Tuning a helical minibinder against Structural protein 2

The target is Structural protein 2, or possibly one domain of it: MKKEDFKFDFKALERMEDNGIYFGDLNERDYHSLALFFWACSPKYTLDEILGALIGGLLPVTVAELMEQLVDETKKAIALTAKK

The starting binder is an 89-residue miniprotein: MRRRLSRRTRELIMRLLEASIFAFSFFMRNGDEGVSDDFLERLYEALRDALEVLGPPDHDDDGVQDQYDRFSDTVSRFARWFRRRRRRR

Backbone model:
Amino acid sequence: MKKEDFKFDFKALERMEDNGIYFGDLNERDYHSLALFFWACSPKYTLDEILGALIGGLLPVTVAELMEQLVDETKKAIALTAKK
Amino acid sequence: MRRRLSRRTRELIMRLLEASIFAFSFFMRNGDEGVSDDFLERLYEALRDALEVLGPPDHDDDGVQDQYDRFSDTVSRFARWFRRRRRRR
């Protein structure tokens, strides 16, 4: 399981929507909710693989690292639309 | 500041804000181990800028006012939490 296989971008958000996953319904203290978060960012891995790695402490990325990617995507989107 | 957001871009920004709320809750509940002040400052700035692009609820009713209020409250709680965290060294 490799760090570069995880990306928090627009495709990750679309993947969540396509699967009926909404952040308002997730519990940050719940392993399943955390697994869904990491799974949305990793199209290469199944939810079961992500959950197993999460529980085993083997995930190569942290919540903070993925959120940094999302922050970068947010800034790009804002810059393109607010450039006037 | 002028807002010229397509509906698609507005929806995307709102989802980014929702994800940031989840992450903020995660840091508050599970600890912020390994989370730098520099990253938290960038996250706060991105949230603040996203709220400015969406626009404050003024006299306009664009059907997203309740979500905007929820996001604004969350960003305010994050700012207070971040400020307290920085004071603790």
């Amino acid at each position: 399981m490799k760090k570069e296989d995880f990306k928090f971008d627009f495709k990750a958000l679309e993947r969540m929507e396509d699967n009926g996953i909404y952040f308002g319904d997730l519990n940050e203290r719940d392993y399943h909710s955390l697994a869904l978060f990491f799974w949305a960012c990793s199209p290469k891995y199944t939810l079961d693989e992500i959950l197993g790695a999460l529980i085993g402490g083997l995930l190569p990325v942290t919540v903070a690292e993925l959120m940094e990617q999302l922050v970068d995507e947010t800034k790009k989107a804002i810059a393109l639309t607010a450039k006037k | 500041m002028r807002r010229r957001l397509s509906r698609r871009t507005r929806e995307l920004i709102m989802r980014l804000l929702e994800a940031s709320i989840f992450a903020f809750s995660f840091f508050m509940r599970n600890g912020d181990e390994g989370v730098s002040d520099d990253f938290l400052e960038r996250l706060y700035e991105a949230l603040r800028d996203a709220l400015e692009v969406l626009g404050p609820p003024d006299h306009d009713d664009d059907g997203v006012q309740d979500q905007y209020d929820r996001f604004s409250d969350t960003v305010s709680r994050f700012a207070r939490w971040f400020r307290r965290r920085r004071r603790r060294r």

The site is mostly helical. Binder helix 1 lies along a largely hydrophobic surface that includes target Phe10, Leu13, Phe23, Leu34, Phe37, Val63, Met67 and Leu70, and reaches a target loop bearing Glu28 and Arg29. Binder helix 2 follows the target helix from Ala64 to Ile78. All structures and binding changes here are computed, with none measured in the lab.

Each variant is built on the reference, the best design so far, and compared with it. Mutations always refer to the binder.

What does Phe22Arg/Ala50Ser do to the starting design?

Result: it ranks far lower, and the complex cannot be modelled reliably. Binder Phe22 normally sits among target Phe23, Leu26, Glu28, Leu34 and Phe37, while Ala50 touches target Ile78. A charge in that mostly oily pocket is the likelier problem, though neither mutation is tested alone.

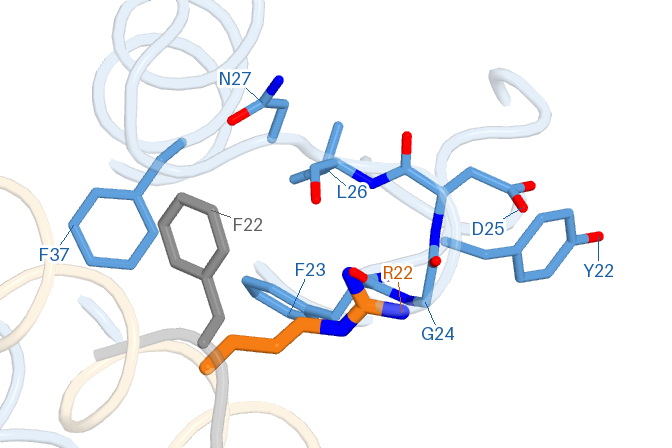
Phe22Arg laid onto the earlier pose near target Phe23, Leu26 and Phe37, with the old side chain gray, the new one orange and target residues blue. Here and below, any dashes link polar atoms that lie close in one sampled model; the discussion ignores those that don't recur across predictions.

How does Glu18Phe/Phe22Tyr fare?

Result: the pair is predicted to be very harmful, leaving the binding mode uncertain. Binder Glu18 only grazes target Phe23 in the reference. Tyrosine keeps the ring at 22 but adds a hydroxyl that the pocket may not accommodate; the new bulk at 18 could also be responsible.

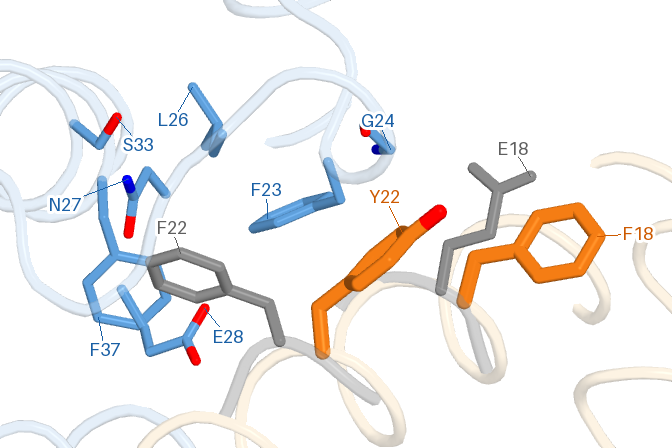
Glu18Phe/Phe22Tyr laid onto the earlier pose, beside target Phe23, Leu26, Glu28 and Phe37.

What about Leu12Val?

Result: it is predicted to be harmless. The shorter valine still reaches target Phe10, so this contact does not seem to need leucine's length.

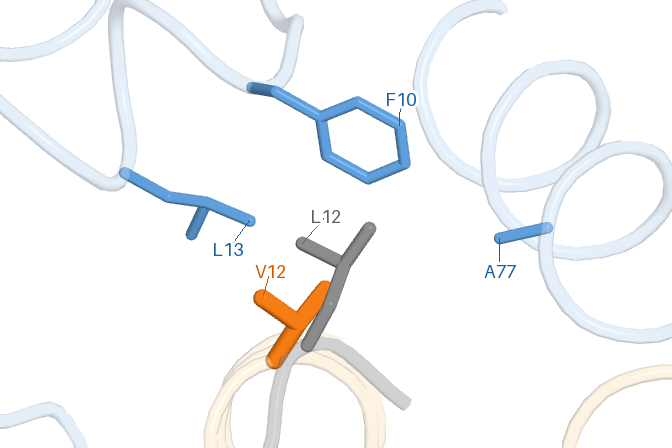
Leu12Val with target Phe10, Leu13 and Ala77.

And Leu5Tyr/Leu12Lys?

Result: the ranking barely moves. Tyr5, in a binder loop, rests on target Thr81 as leucine does, and Lys12 stays against target Phe10. Lysine's hydrocarbon stem can plausibly stand in for leucine.

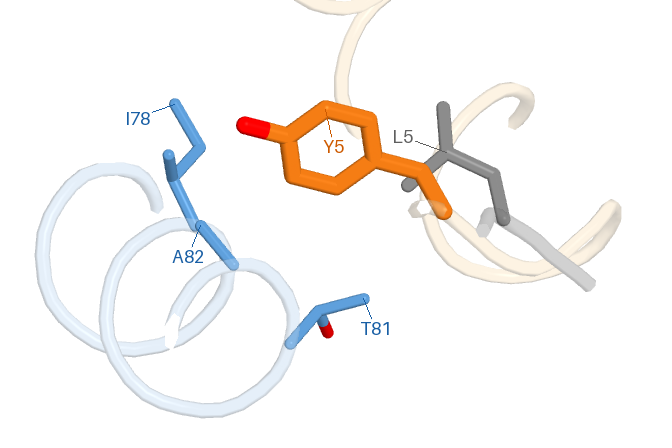
Leu5Tyr with target Ile78, Thr81 and Ala82.

What happens with Leu16Phe, in helix 1?

Result: this variant ranks far higher and becomes the reference. Leucine touches target Leu13, Leu70 and Thr74; phenylalanine keeps Leu70 and Thr74 and trades Leu13 for Val71. Elsewhere, binder Arg15 meets target Leu13, binder Glu18 settles against target Phe23, and binder Val35 reaches target Ala64. The larger, flat side chain probably fills its hydrophobic space better and helps seat the whole binder.

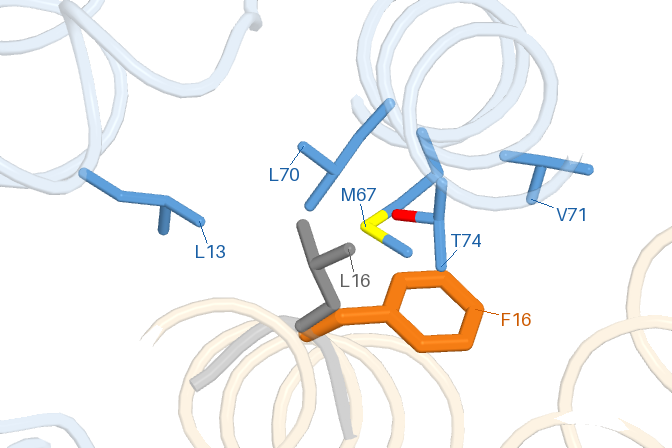
Leu16Phe among target Leu13, Met67, Leu70, Val71 and Thr74.

Where does Phe16Thr/Asp49Arg land?

Result: it ranks far lower, with no dependable model of the complex. Small, polar threonine probably cannot cover target Leu70, Val71 and Thr74 as the ring does. The charge reversal at binder position 49, next to target Ile78, may contribute.

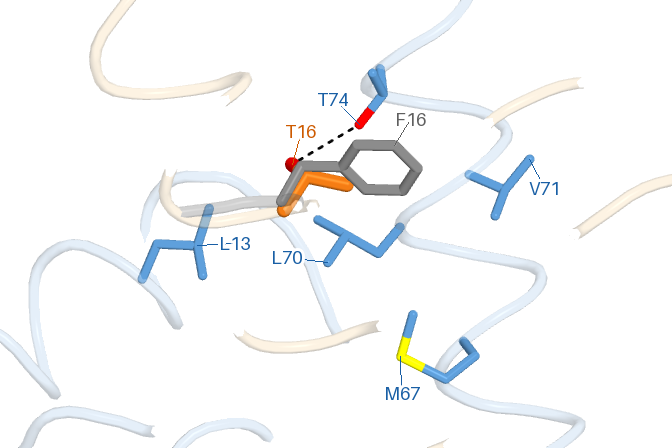
Phe16Thr with target Leu70, Val71 and Thr74.

What is the effect of Leu12Tyr/Arg29Ile?

Result: the prediction is essentially unchanged. Binder Tyr12 keeps target Phe10 and adds a hydrogen bond to target Glu14. Binder Ile29 still touches target Glu28 and Arg29, but loses both the salt bridge to the former and the like-charge encounter with the latter. Those electrostatic changes may cancel.

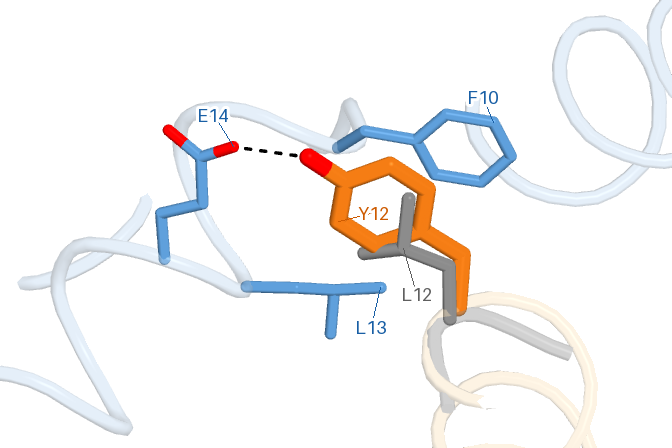
Leu12Tyr with target Phe10, Leu13 and Glu14.

How about Val35Phe/Leu43Gly?

Result: a large drop in rank follows, and the binder has no trustworthy placement. In the reference, loop residue Val35 touches target Ala64, and Leu43 on helix 2 covers target Val71. Glycine removes that cover and tends to weaken helices, while phenylalanine might crowd the loop. Either could matter.

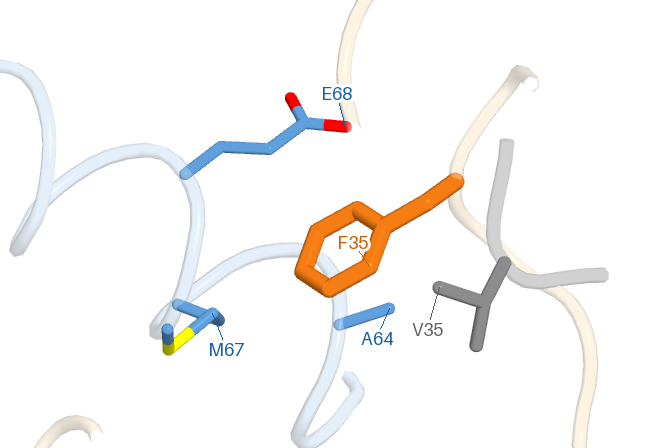
Val35Phe with target Ala64, Met67 and Glu68.

What comes of Glu18Met/Ala46Ile?

Result: the variant ranks lower. Binder Met18 keeps the contact with target Phe23, and Ile46 extends alanine's contact with target Lys75 to Val71 and Thr74. However, binder Leu43 leaves target Val71, binder Asp49 leaves target Ile78, and the salt bridge from binder Glu45 to target Lys75 breaks. Branched isoleucine may be wedging helix 2 away, although the pair does not isolate it.

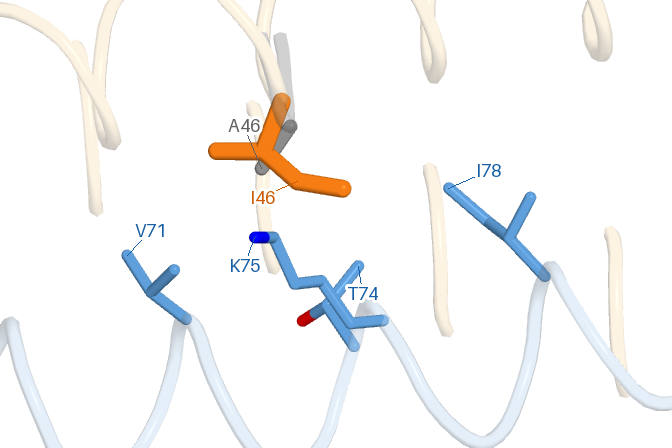
Ala46Ile with target Val71, Thr74, Lys75 and Ile78.

What does Leu43Lys do?

Result: it is predicted to be very harmful, and the model no longer places the binder with confidence. Lysine brings a charge where leucine meets target Val71. Together with the glycine variant, this suggests that position 43 needs a substantial nonpolar side chain.

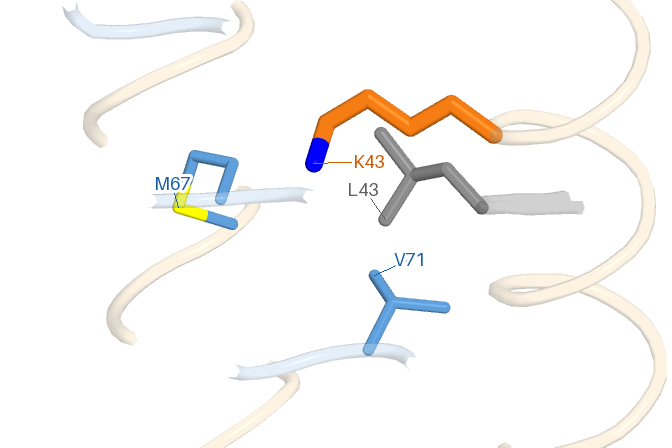
Leu43Lys with target Met67 and Val71.

How does Phe16Ser/Ser25Tyr compare?

Result: it ranks far below the reference. Binder Ser16 touches target Phe10 and Leu70 and hydrogen-bonds to Thr74, but misses Val71. Binder Tyr25 gives up serine's contact with target Glu28 and finds no lasting partner. Helix 1 appears to shift: binder Ile13 and Leu17 gain contacts, while Arg15, Glu18 and Ala19 lose some. The hydrogen bond does not make up for these changes.

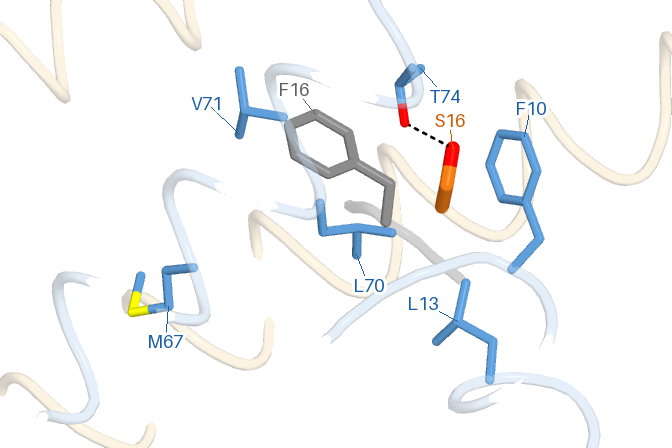
Phe16Ser with target Phe10, Leu70, Val71 and Thr74.

What happens with Ser25Arg/Arg29His?

Result: this pair ranks higher and is carried forward as the reference. Where serine merely touches target Glu28, binder Arg25 forms a salt bridge and also hydrogen-bonds to the backbone of target Leu26. Binder His29 swaps arginine's salt bridge to target Glu28 for a hydrogen bond, and eases the like-charge pairing with target Arg29. The positive charge seems better placed at 25, but the credit belongs to both mutations together.

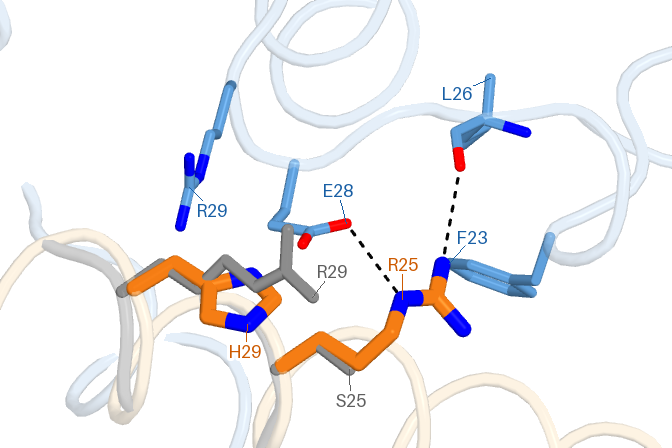
Ser25Arg/Arg29His with target Phe23, Leu26, Glu28 and Arg29.

What about Phe16Trp?

Result: the substitution is predicted to be strongly harmful. Tryptophan spreads over target Phe10, Leu13, Leu70, Thr74 and Ala77, yet loses Val71. The double ring may be too large to sit where phenylalanine does, so touching more of the target need not mean fitting it better.

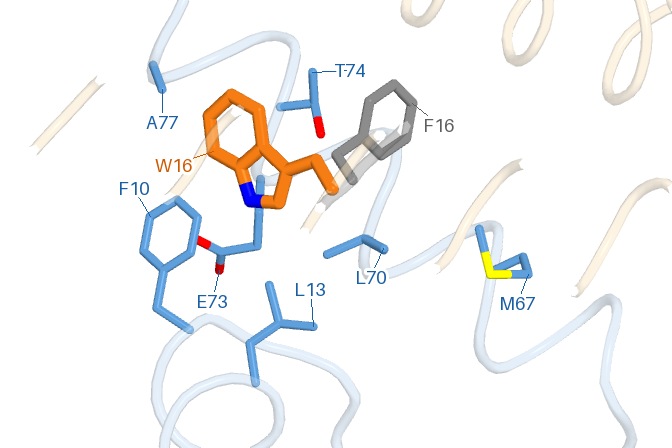
Phe16Trp with target Phe10, Leu13, Leu70, Thr74 and Ala77.

How does Leu12Tyr fare on its own?

Result: it ranks about level with the reference. Tyrosine again touches target Phe10 and hydrogen-bonds to target Glu14. That bond may be worth little because water can satisfy both partners equally well.

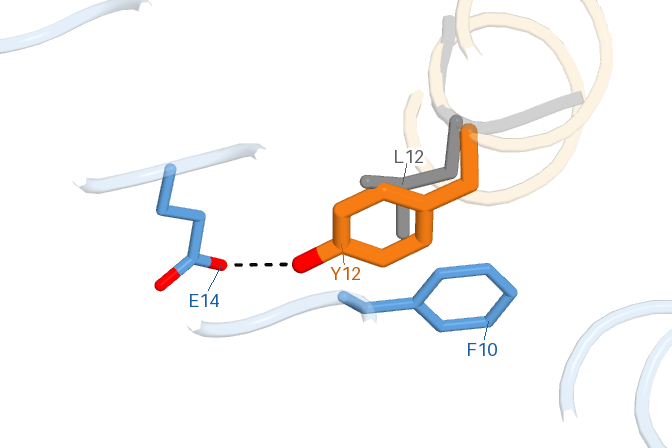
Leu12Tyr with target Phe10 and Glu14.

And Phe27Arg/Phe39Leu?

Result: the ranking falls sharply. Binder Phe27 covers target Val63 and Ala64, whereas arginine holds no consistent contact. Binder Leu39 retains phenylalanine's partners, target Ala64, Met67 and Glu68. Farther off, binder Phe22 loses target Phe37 and binder Asp49 loses target Ile78. The uncovered hydrophobic patch points toward position 27, though the smaller residue at 39 may share the blame.

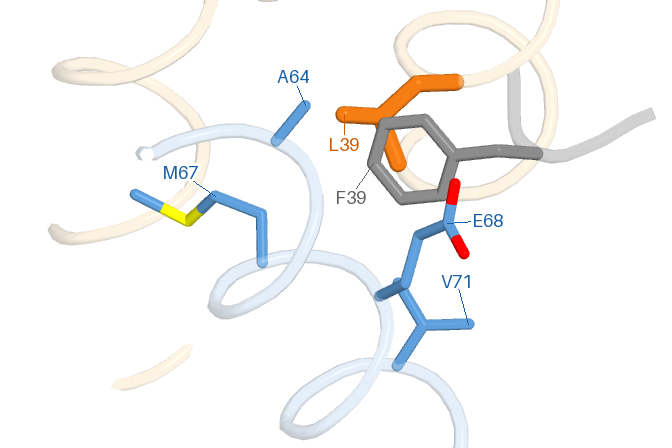
Phe39Leu with target Ala64, Met67, Glu68 and Val71.

What is the effect of Phe16Tyr/Arg25Lys?

Result: this variant ranks far lower. Like tryptophan, binder Tyr16 picks up target Phe10 and Leu13 and lets go of Val71, perhaps to make room for its hydroxyl. Binder Lys25 still touches target Glu28 but makes neither the salt bridge nor the backbone hydrogen bond. Both mutations look conservative, yet each alters the contacts, and their costs cannot be separated.

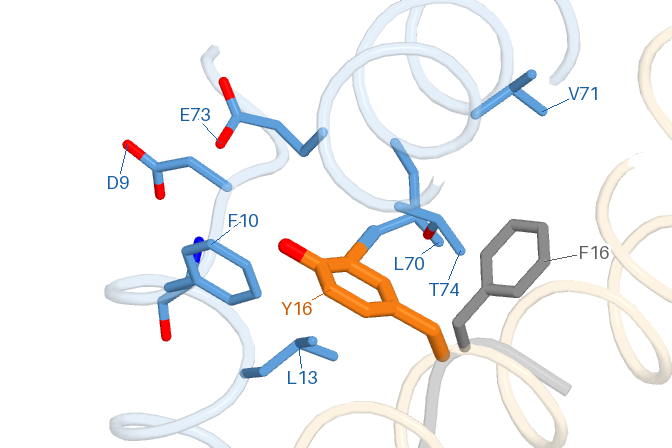
Phe16Tyr with target Phe10, Leu13, Leu70, Val71 and Thr74.

Where does Arg15Leu land?

Result: it is predicted to be harmless, with no clear gain. Both side chains lean on target Leu13, suggesting that a hydrocarbon surface is enough here and the charge is optional.

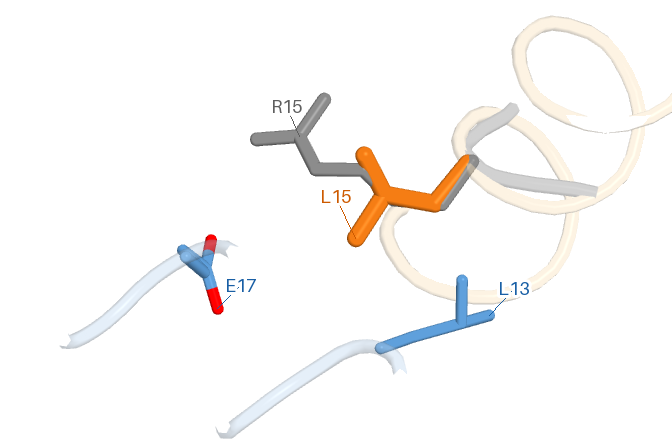
Arg15Leu with target Leu13 and Glu17.

What does Ala23Leu do?

Result: it ranks lower. Leucine keeps alanine's contact with target Met67, which binder Phe16 and Ala19 now touch too. But binder Glu18 loses target Phe23, binder Phe22 loses target Phe37, and binder Phe27 loses target Val63. The extra bulk seems to disturb the close fit of its neighbours.

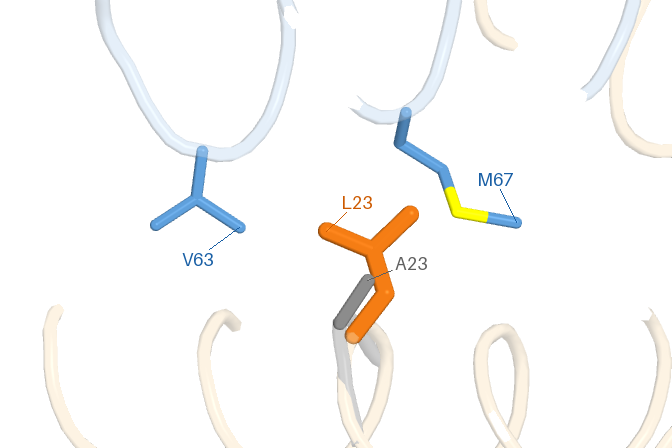
Ala23Leu with target Val63 and Met67.

The best design overall is Leu16Phe/Ser25Arg/Arg29His, which ranks far higher than the start and has a confidently predicted interface: MRRRLSRRTRELIMRFLEASIFAFRFFMHNGDEGVSDDFLERLYEALRDALEVLGPPDHDDDGVQDQYDRFSDTVSRFARWFRRRRRRR

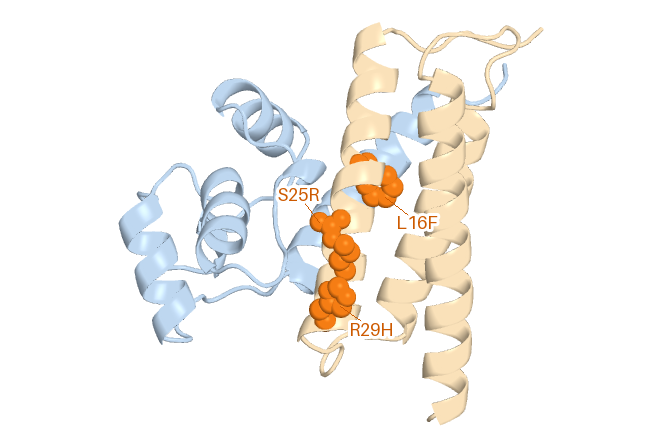
The whole final complex, with the target pale blue, the binder pale orange and the side chains that differ from the start as orange spheres.

For this target, the predictions favor a closely fitted hydrophobic core. Binder position 16 does best as phenylalanine, against target Leu70, Val71 and Thr74, and position 43 as leucine, over target Val71. They also favor keeping Phe22 in the pocket around target Phe23, Leu34 and Phe37, and Phe27 on target Val63 and Ala64, though that evidence comes from paired mutations. At the target's Glu28 loop, the preferred combination is binder Arg25 with His29.

Binder positions 12 and 15, and probably 5, tolerate the substitutions tried without any predicted gain. The things to avoid are charged or polar groups in the hydrophobic core, a ring larger than phenylalanine at 16, and added bulk at Ala23 and probably Ala46, where a small side chain appears to let the helices lie close to the target.